# A nanobody against an archaeal ArsR-type helix-turn-helix protein

This site asks a binder to handle two kinds of chemistry at once. Tryptophans and an isoleucine lie on a mostly helical surface among acidic and basic side chains, so covering the hydrophobic groups also means accommodating the charges beside them. The target is an HTH arsR-type domain-containing protein from unclassified Candidatus Bathyarchaeota, and the binder is a 125-residue nanobody.

Target sequence: MEETKERHQRYLRAMNNPVRRKILRELKGGSATIEDLKTRTDLDEKTLSWHLDILEWGYCVEKQMKDNRVYYLLTKEGSVIDYIDK

Starting nanobody: EVQLVESGGGLVEAGGSLRLSCVASGLDLGDIFAAWFRQVPGQEREFVSHIFFGLGSSYYADSVKGRFTISRDNAKNAMYLQMNELKPDDTAVYYCAAIDDSGDGTGLDDGVKFWGQGTQVTVSS

A model of the two together, with the target as the first chain:
């Protein structure tokens, strides 16, 4: 069994923040670099890096390397944001 | 009771290296951010670096990027700052800090809950 109480608690903590939910909504349209996210969210790189680490730790986003650039993309867990904000 | 205890400061010549340690007791660092700040007397504390203990991922101020490396040891409940290519401008008291984001909305690391007492780093030319 891969899912544990700890894994679920990480996910809940990651989702329980309006800034992090805004980041997840911006990723609904596809993967993005941190530069893309800075423009879309108006957050600086330090703040984005901080939130993206928590989102990754909580299984809501993952990284892909493409052409020596890091892209962030939603996981299945992160993609439920539309249902949470209702 | 929470204690953060820094060590490893001292006097070093420019171009040299030091390694700072911060050991926490009374608080498990395993799922929070910890950070190094520094302060020159008469100035406000300056952010140096932070590390997320959950992943080991790190972020650096531009003034130290490429020269300093932050790291963690979850088993020892500790973090470290390896400082290379030191300059006189790096002279300061270095503080470790624990930052707890328990779900608020800010997400900024300026919300330090606990500070260490500091360790002096002096870089001579």
């Amino acid at each position: 069994m891969e899912e544990t109480k700890e894994r679920h608690q990480r996910y809940l903590r990651a989702m329980n923040n309006p800034v992090r939910r805004k980041i997840l909504r911006e990723l609904k349209g596809g993967s993005a670099t941190i530069e893309d996210l800075k423009t879309r969210t108006d957050l600086d790189e330090k703040t984005l890096s901080w939130h993206l680490d928590i989102l990754e730790w909580g299984y809501c986003v993952e990284k892909q390397m493409k052409d020596n650039r890091v892209y962030y993309l939603l996981t299945k867990e992160g993609s439920v944001i539309d249902y949470i904000d209702k | 009771e929470v204690q953060l205890v820094e060590s490893g400061g001292g006097l070093v010549e420019a171009g040299g290296s030091l390694r700072l340690s911060c050991v926490a007791s009374g608080l498990d660092l395993g799922d929070i951010f910890a950070a190094w700040f520094r302060q020159v007397p008469g100035q406000e504390r300056e952010f140096v670096s932070h590390i997320f203990f959950g992943l080991g991922s790190s972020y650096y101020a531009d003034s130290v990027k490429g020269r300093f490396t932050i790291s963690r040891d979850n088993a020892k409940n500790a973090m470290y700052l390896q400082m290379n290519e030191l300059k006189p401008d790096d002279t300061a008291v270095y503080y470790c800090a624990a930052i707890d984001d328990s779900g608020d909305g800010t997400g900024l690391d300026d919300g330090v809950k606990f500070w260490g007492q500091g360790t002096q780093v002096t870089v001579s030319s």

Each variant's structure and change in binding are computed, not measured. Numbering runs sequentially along each chain and follows no antibody scheme.

At the start, binder F33, H50 and D101 lie against target W50, while binder F52 and L55 cover target D53 and W57. Salt bridges join binder D31 to target R13 and binder D109 to target K46.

## The surface around target W50

The binder is modified through F33->A in CDR1, and its predicted affinity falls. The phenylalanine rests against target W50, D53 and I54, and with alanine the nanobody cannot be placed reliably. In this background, the ring may be needed to seat the binder.

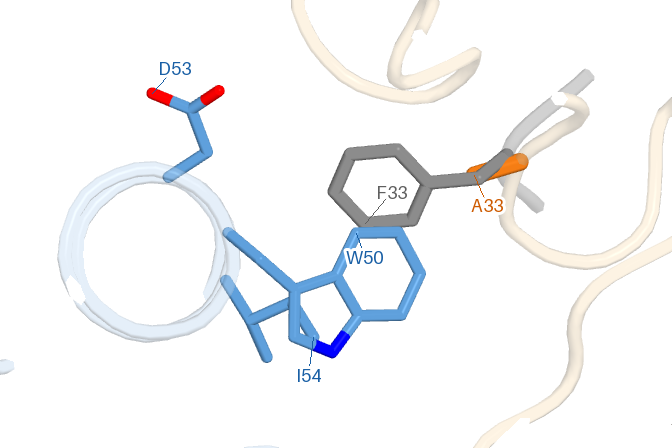
F33->A beside target W50, D53 and I54, with the old side chain gray, the new one orange and target residues blue. The close-ups each come from a single predicted structure, whose polar contacts are dashed; some don't hold up in repeat predictions, and the text doesn't count them.

With G111->A in CDR3, modelled binding rises. Glycine has no lasting contact with the target, whereas the new methyl group meets target W50. Binder H50 also gains contact with target S49, and binder L108 forms a backbone hydrogen bond to target T47. Alanine plausibly fills a small gap and steadies the loop. This becomes the best design so far.

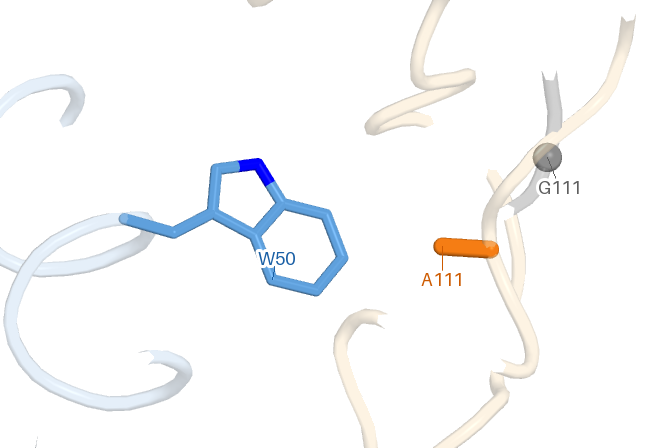
G111->A shown with target W50.

Given I32->F in CDR1 and D101->I in CDR3, affinity is expected to drop sharply. In the best design so far, I32 only grazes target R13. Binder D101 forms a salt bridge with that arginine, makes a backbone hydrogen bond to target R20 and lies against target W50 and I54. The variant has no dependable binding geometry. Lost charge pairing or added bulk could be responsible, but the two swaps cannot be separated.

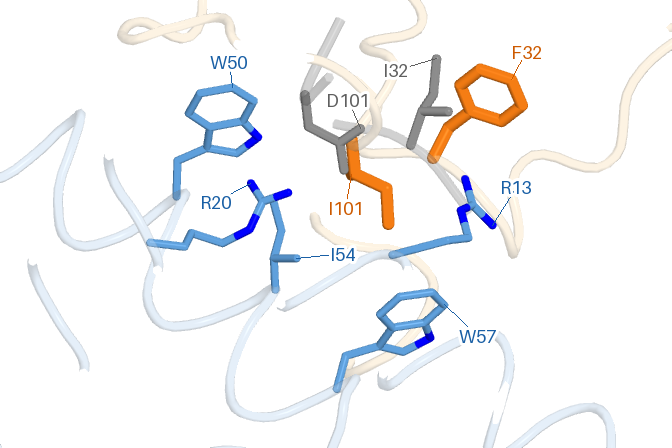
I32->F and D101->I with target R13, R20, W50, I54 and W57.

## Loop contacts from target W57 to N17 and T47

With F52->I and G54->P in CDR2, the target is predicted to be engaged far less well than by the best design so far. Beforehand, F52 covers target D53, I54 and W57, and binder G54 just brushes W57. Afterwards no trustworthy placement emerges. Isoleucine removes a flat aromatic face and proline restricts the backbone, and either could upset the loop.

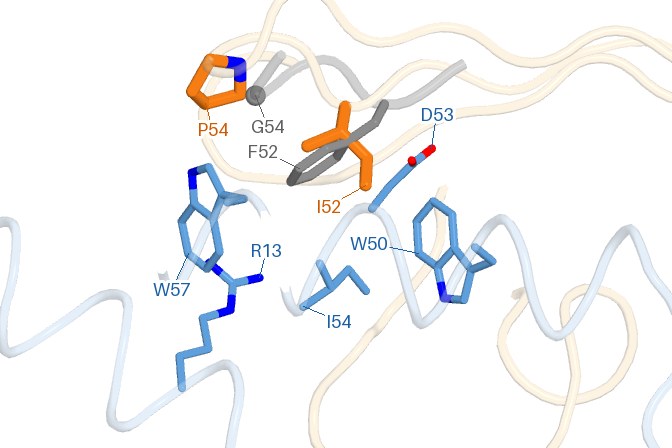
F52->I and G54->P with target R13, W50, D53, I54 and W57.

The calculations indicate that G103->S in CDR3 is neutral toward complex formation. Both residues make a backbone hydrogen bond to target N17, an interaction that needs no particular side chain. Binder D101 loses contact with target W50 at no evident cost. Glycine stays.

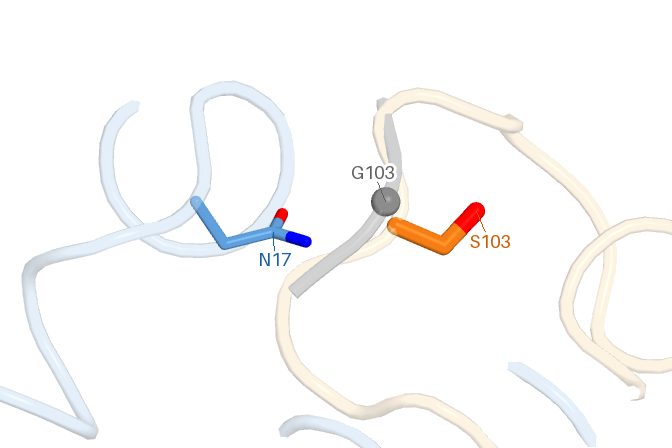
G103->S shown with target N17.

The binder is altered by I32->V, and its computed affinity holds steady. Valine, like isoleucine, only skims target R13, so trimming a carbon here appears to remove little from the interface. The swap is not kept.

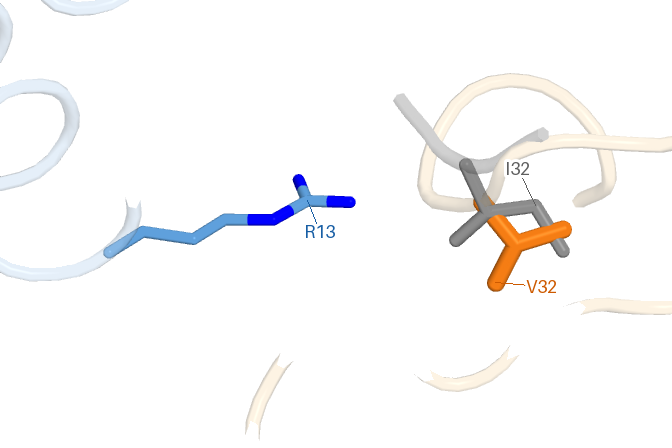
I32->V shown with target R13.

With I32->R in CDR1 and G107->S in CDR3, predicted binding rises. R32 has no persistent target contact, and S107 touches target T47 and W50 as lightly as glycine does. Elsewhere, binder T106 gains a backbone hydrogen bond to target H51, while binder F52 loses contact with target I54. The benefit may come through loop shape, though this design alone cannot assign it to either swap. Both join A111 in the best design so far.

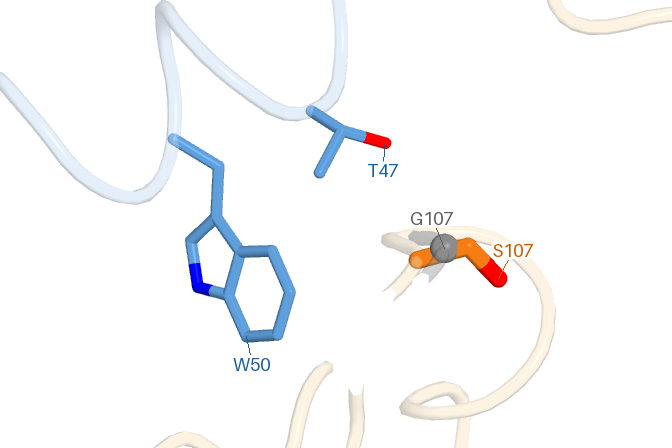
G107->S shown with target T47 and W50.

On reversing one of them, S107->G, affinity is expected to decrease. Glycine keeps only a faint contact with target W50. Binder H50 loses its hydrogen bond to the backbone of target K46 and its contact with target S49. Binder L108 also leaves K46, although binder L55 gains contact with target D53. Serine therefore contributes when R32 is present, perhaps by limiting the flexibility of CDR3, and it stays.

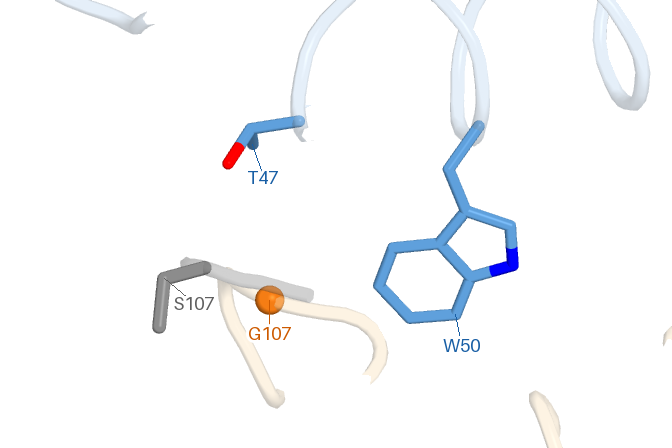
S107->G shown with target T47 and W50.

## The target's tryptophans and their polar border

With D101->W in place, the modelled target is engaged about as well as by the best design so far. The salt bridge to target R13 and the backbone hydrogen bond to target R20 give way to broad packing across target R13, R20, W50, I54 and W57. Binder D31 loses its backbone hydrogen bond to R13, and binder H50 loses its links to target K46 and S49. Added surface seems to offset the lost polar interactions. Aspartate is retained.

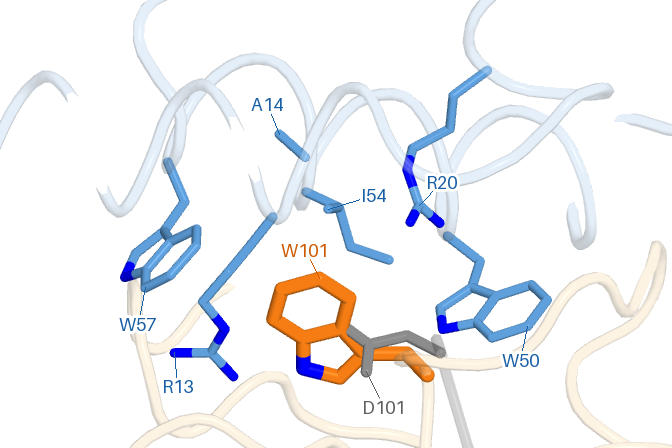
D101->W with target R13, A14, R20, W50, I54 and W57.

The calculations indicate that F52->Y strongly disfavors complex formation. Phenylalanine lies against target D53 and W57. Tyrosine keeps the W57 contact and adds a hydrogen bond to it, but leaves D53. The backbone hydrogen bonds from binder D31 to target R13 and binder D101 to target R20 disappear, as does the contact of D101 with target W50. Making room for the hydroxyl may shift the binder enough to cost more than the new bond returns.

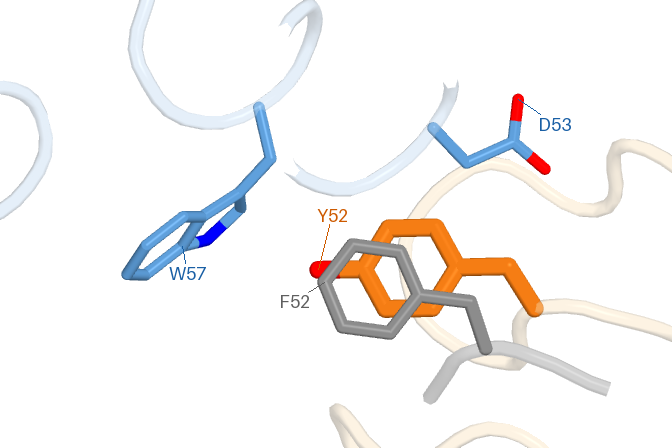
F52->Y shown with target D53 and W57.

The binder is changed through D104->T in CDR3, and its predicted affinity holds level. Either side chain sits against target P18, which suggests that this contact needs no negative charge. Binder D101 loses contact with target W50, and binder T106 loses its backbone hydrogen bond to target H51, without a clear penalty. D104 stays.

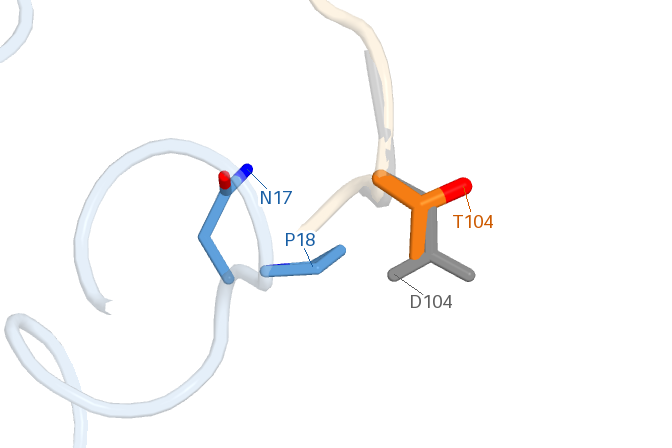
D104->T shown with target N17 and P18.

With D101->G in place, computed binding falls. The aspartate's interactions with target R13, R20, W50 and I54 shrink to a glancing contact with R13, and binder D104 comes away from target P18. Unlike tryptophan, glycine offers no packing in exchange for the lost polar bonds, and it may also loosen the loop.

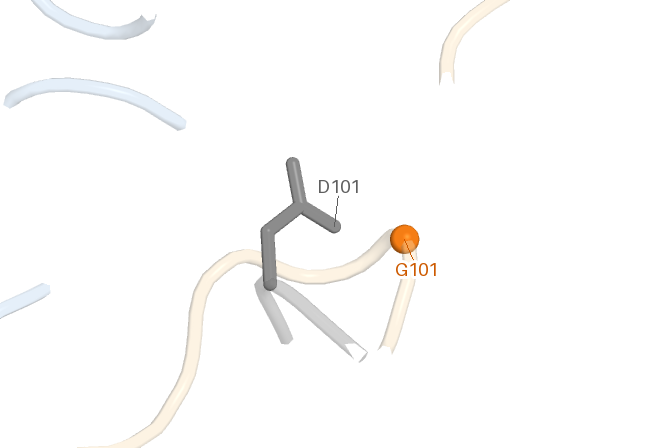
D101->G, with the old binder laid onto the new pose and no target residue near enough to draw.

When F33->A is made again, now alongside R32, S107 and A111, affinity is expected to increase. The ring's contacts with target W50, D53 and I54 reduce to a light touch on W50. However, binder H50 now settles against target K46 and W50, and binder F52 regains target I54.

This same swap is unfavorable in the starting design. One reading is that the intervening swaps hold the binder well enough for the ring to become dispensable, and that removing it lets neighboring residues move closer. A33 is carried forward in the best design so far.

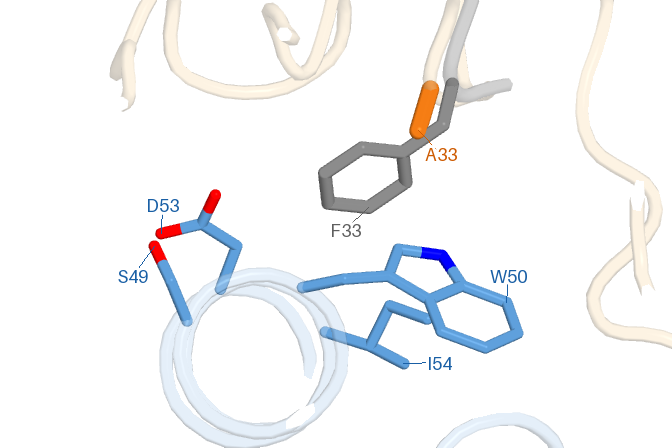
F33->A with target S49, W50, D53 and I54.

## CDR2 along the target helix, and the neighboring loops

With Y59->T in CDR2, the target is predicted to be held less well than by the best design so far. Tyrosine spans target E45, K46 and S49, whereas threonine reaches only S49, to which it hydrogen bonds. Binder H50 loses both its packing and its hydrogen bond with target K46, and binder D101 loses its backbone bond to target R20. The ring's reach appears to be worth more than the new polar contact.

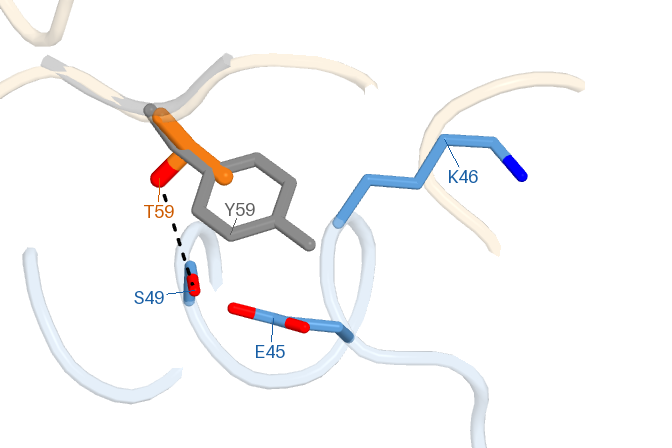
Y59->T with target E45, K46 and S49.

By calculation, G30->S in CDR1 together with G103->S in CDR3 is neutral toward complex formation. Position 30 has no regular target partner before or after, and position 103 keeps its backbone hydrogen bond to target N17. Binder G105 loses its own bond to N17 with little apparent effect. Neither swap is kept.

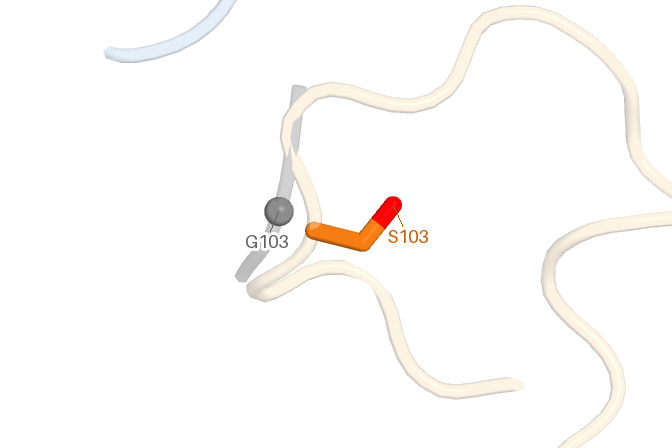
G103->S, with no target residue near enough to draw.

The binder is modified through L55->G in CDR2, and its modelled affinity falls. Leucine lies against target E56 and W57, while glycine keeps no stable contact. Binder F53 moves onto W57 and binder H50 gains a hydrogen bond to target S49, but these apparently do not replace the leucine's hydrophobic cover.

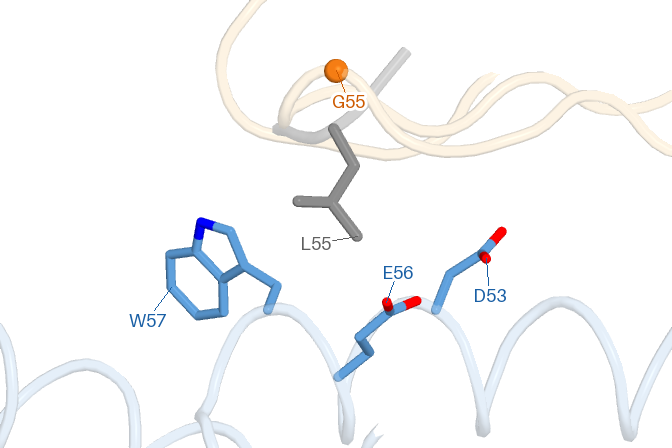
L55->G with target D53, E56 and W57.

With D28->T in CDR1 and G103->S in CDR3, predicted binding stays level. Neither residue at position 28 engages the target consistently, and S103 again preserves the backbone hydrogen bond to target N17. Binder D101 leaves target W50 and binder G105 loses its bond to N17, both seemingly tolerable changes. The best design so far is unchanged.

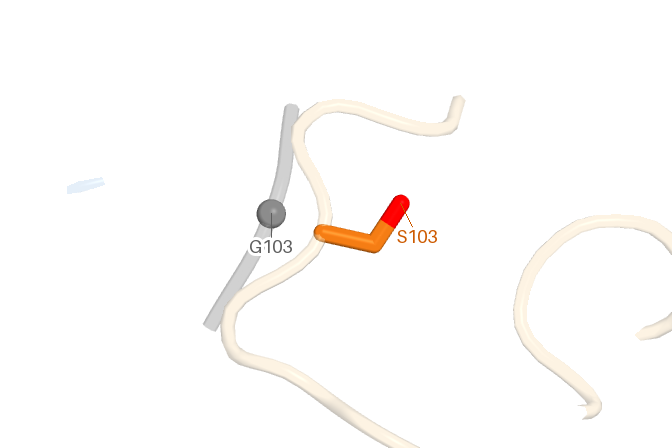
Close-up of G103->S, with no target residue in drawing range.

The calculations indicate that I99->L in CDR3 neither favors nor disfavors the complex. Both isomers rest against target W50, suggesting that either aliphatic shape serves. Hydrogen bonds appear from binder H50 to target S49 and from binder Y59 to target E45, while binder F52 loses target I54. Isoleucine stays.

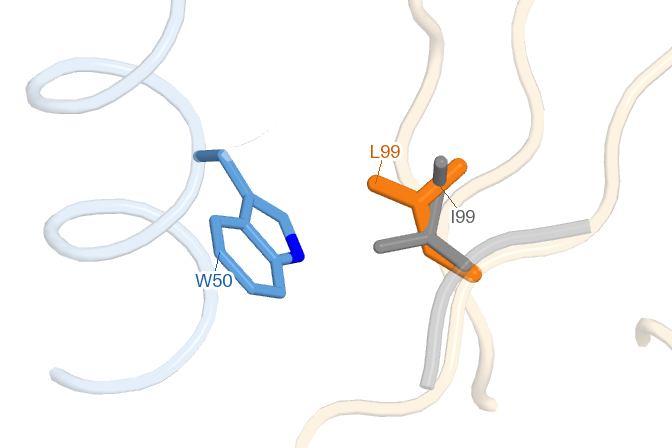
I99->L shown with target W50.

## The whole interface

The best design overall carries I32->R, F33->A, G107->S and G111->A. It is predicted to bind far better than the starting nanobody, and its interface is modelled with confidence.

Final sequence: EVQLVESGGGLVEAGGSLRLSCVASGLDLGDRAAAWFRQVPGQEREFVSHIFFGLGSSYYADSVKGRFTISRDNAKNAMYLQMNELKPDDTAVYYCAAIDDSGDGTSLDDAVKFWGQGTQVTVSS

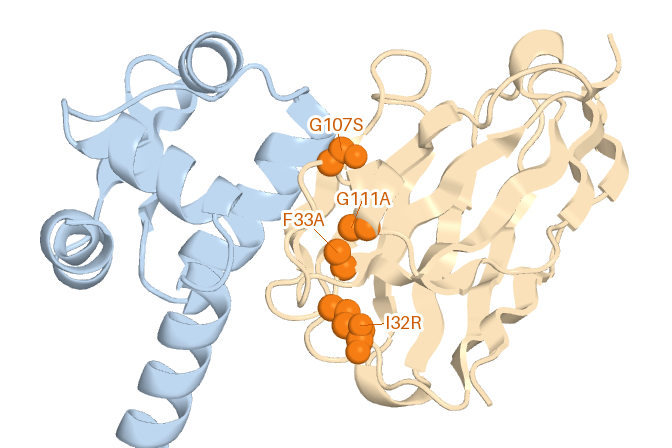
The final complex, with the target pale blue, the binder pale orange and the side chains that differ from the start as orange spheres.

The predictions favor close, largely nonpolar cover for the target's two interface tryptophans. Target W50 is surrounded by binder H50, I99, D101, L108 and A111, with alanine preferred to glycine at 111 and leucine acceptable at 99. Target W57 is best served by phenylalanine at binder position 52 and leucine at 55. Further along the helix, tyrosine at binder position 59 spans target E45, K46 and S49.

Polar contacts frame this patch. Binder D31 and D101 pair with target R13, binder D109 pairs with target K46, and CDR3 makes backbone hydrogen bonds to target N17, R20, T47 and H51. Binder position 101 does equally well with aspartate's charge or tryptophan's broad surface. Serine is favored at 107 despite little direct contact, and alanine at 33 is favored only in the later background. The separate contribution of R32 is unresolved, and the swaps tried at 28, 30, 103 and 104 make little difference.

The predictions argue against glycine at binder positions 55, 101 and 107, threonine at 59, and especially tyrosine at 52. They also strongly disfavor the pairs I32->F with D101->I and F52->I with G54->P. On this target, a new hydrogen bond is not expected to help when it comes at the expense of the surrounding fit.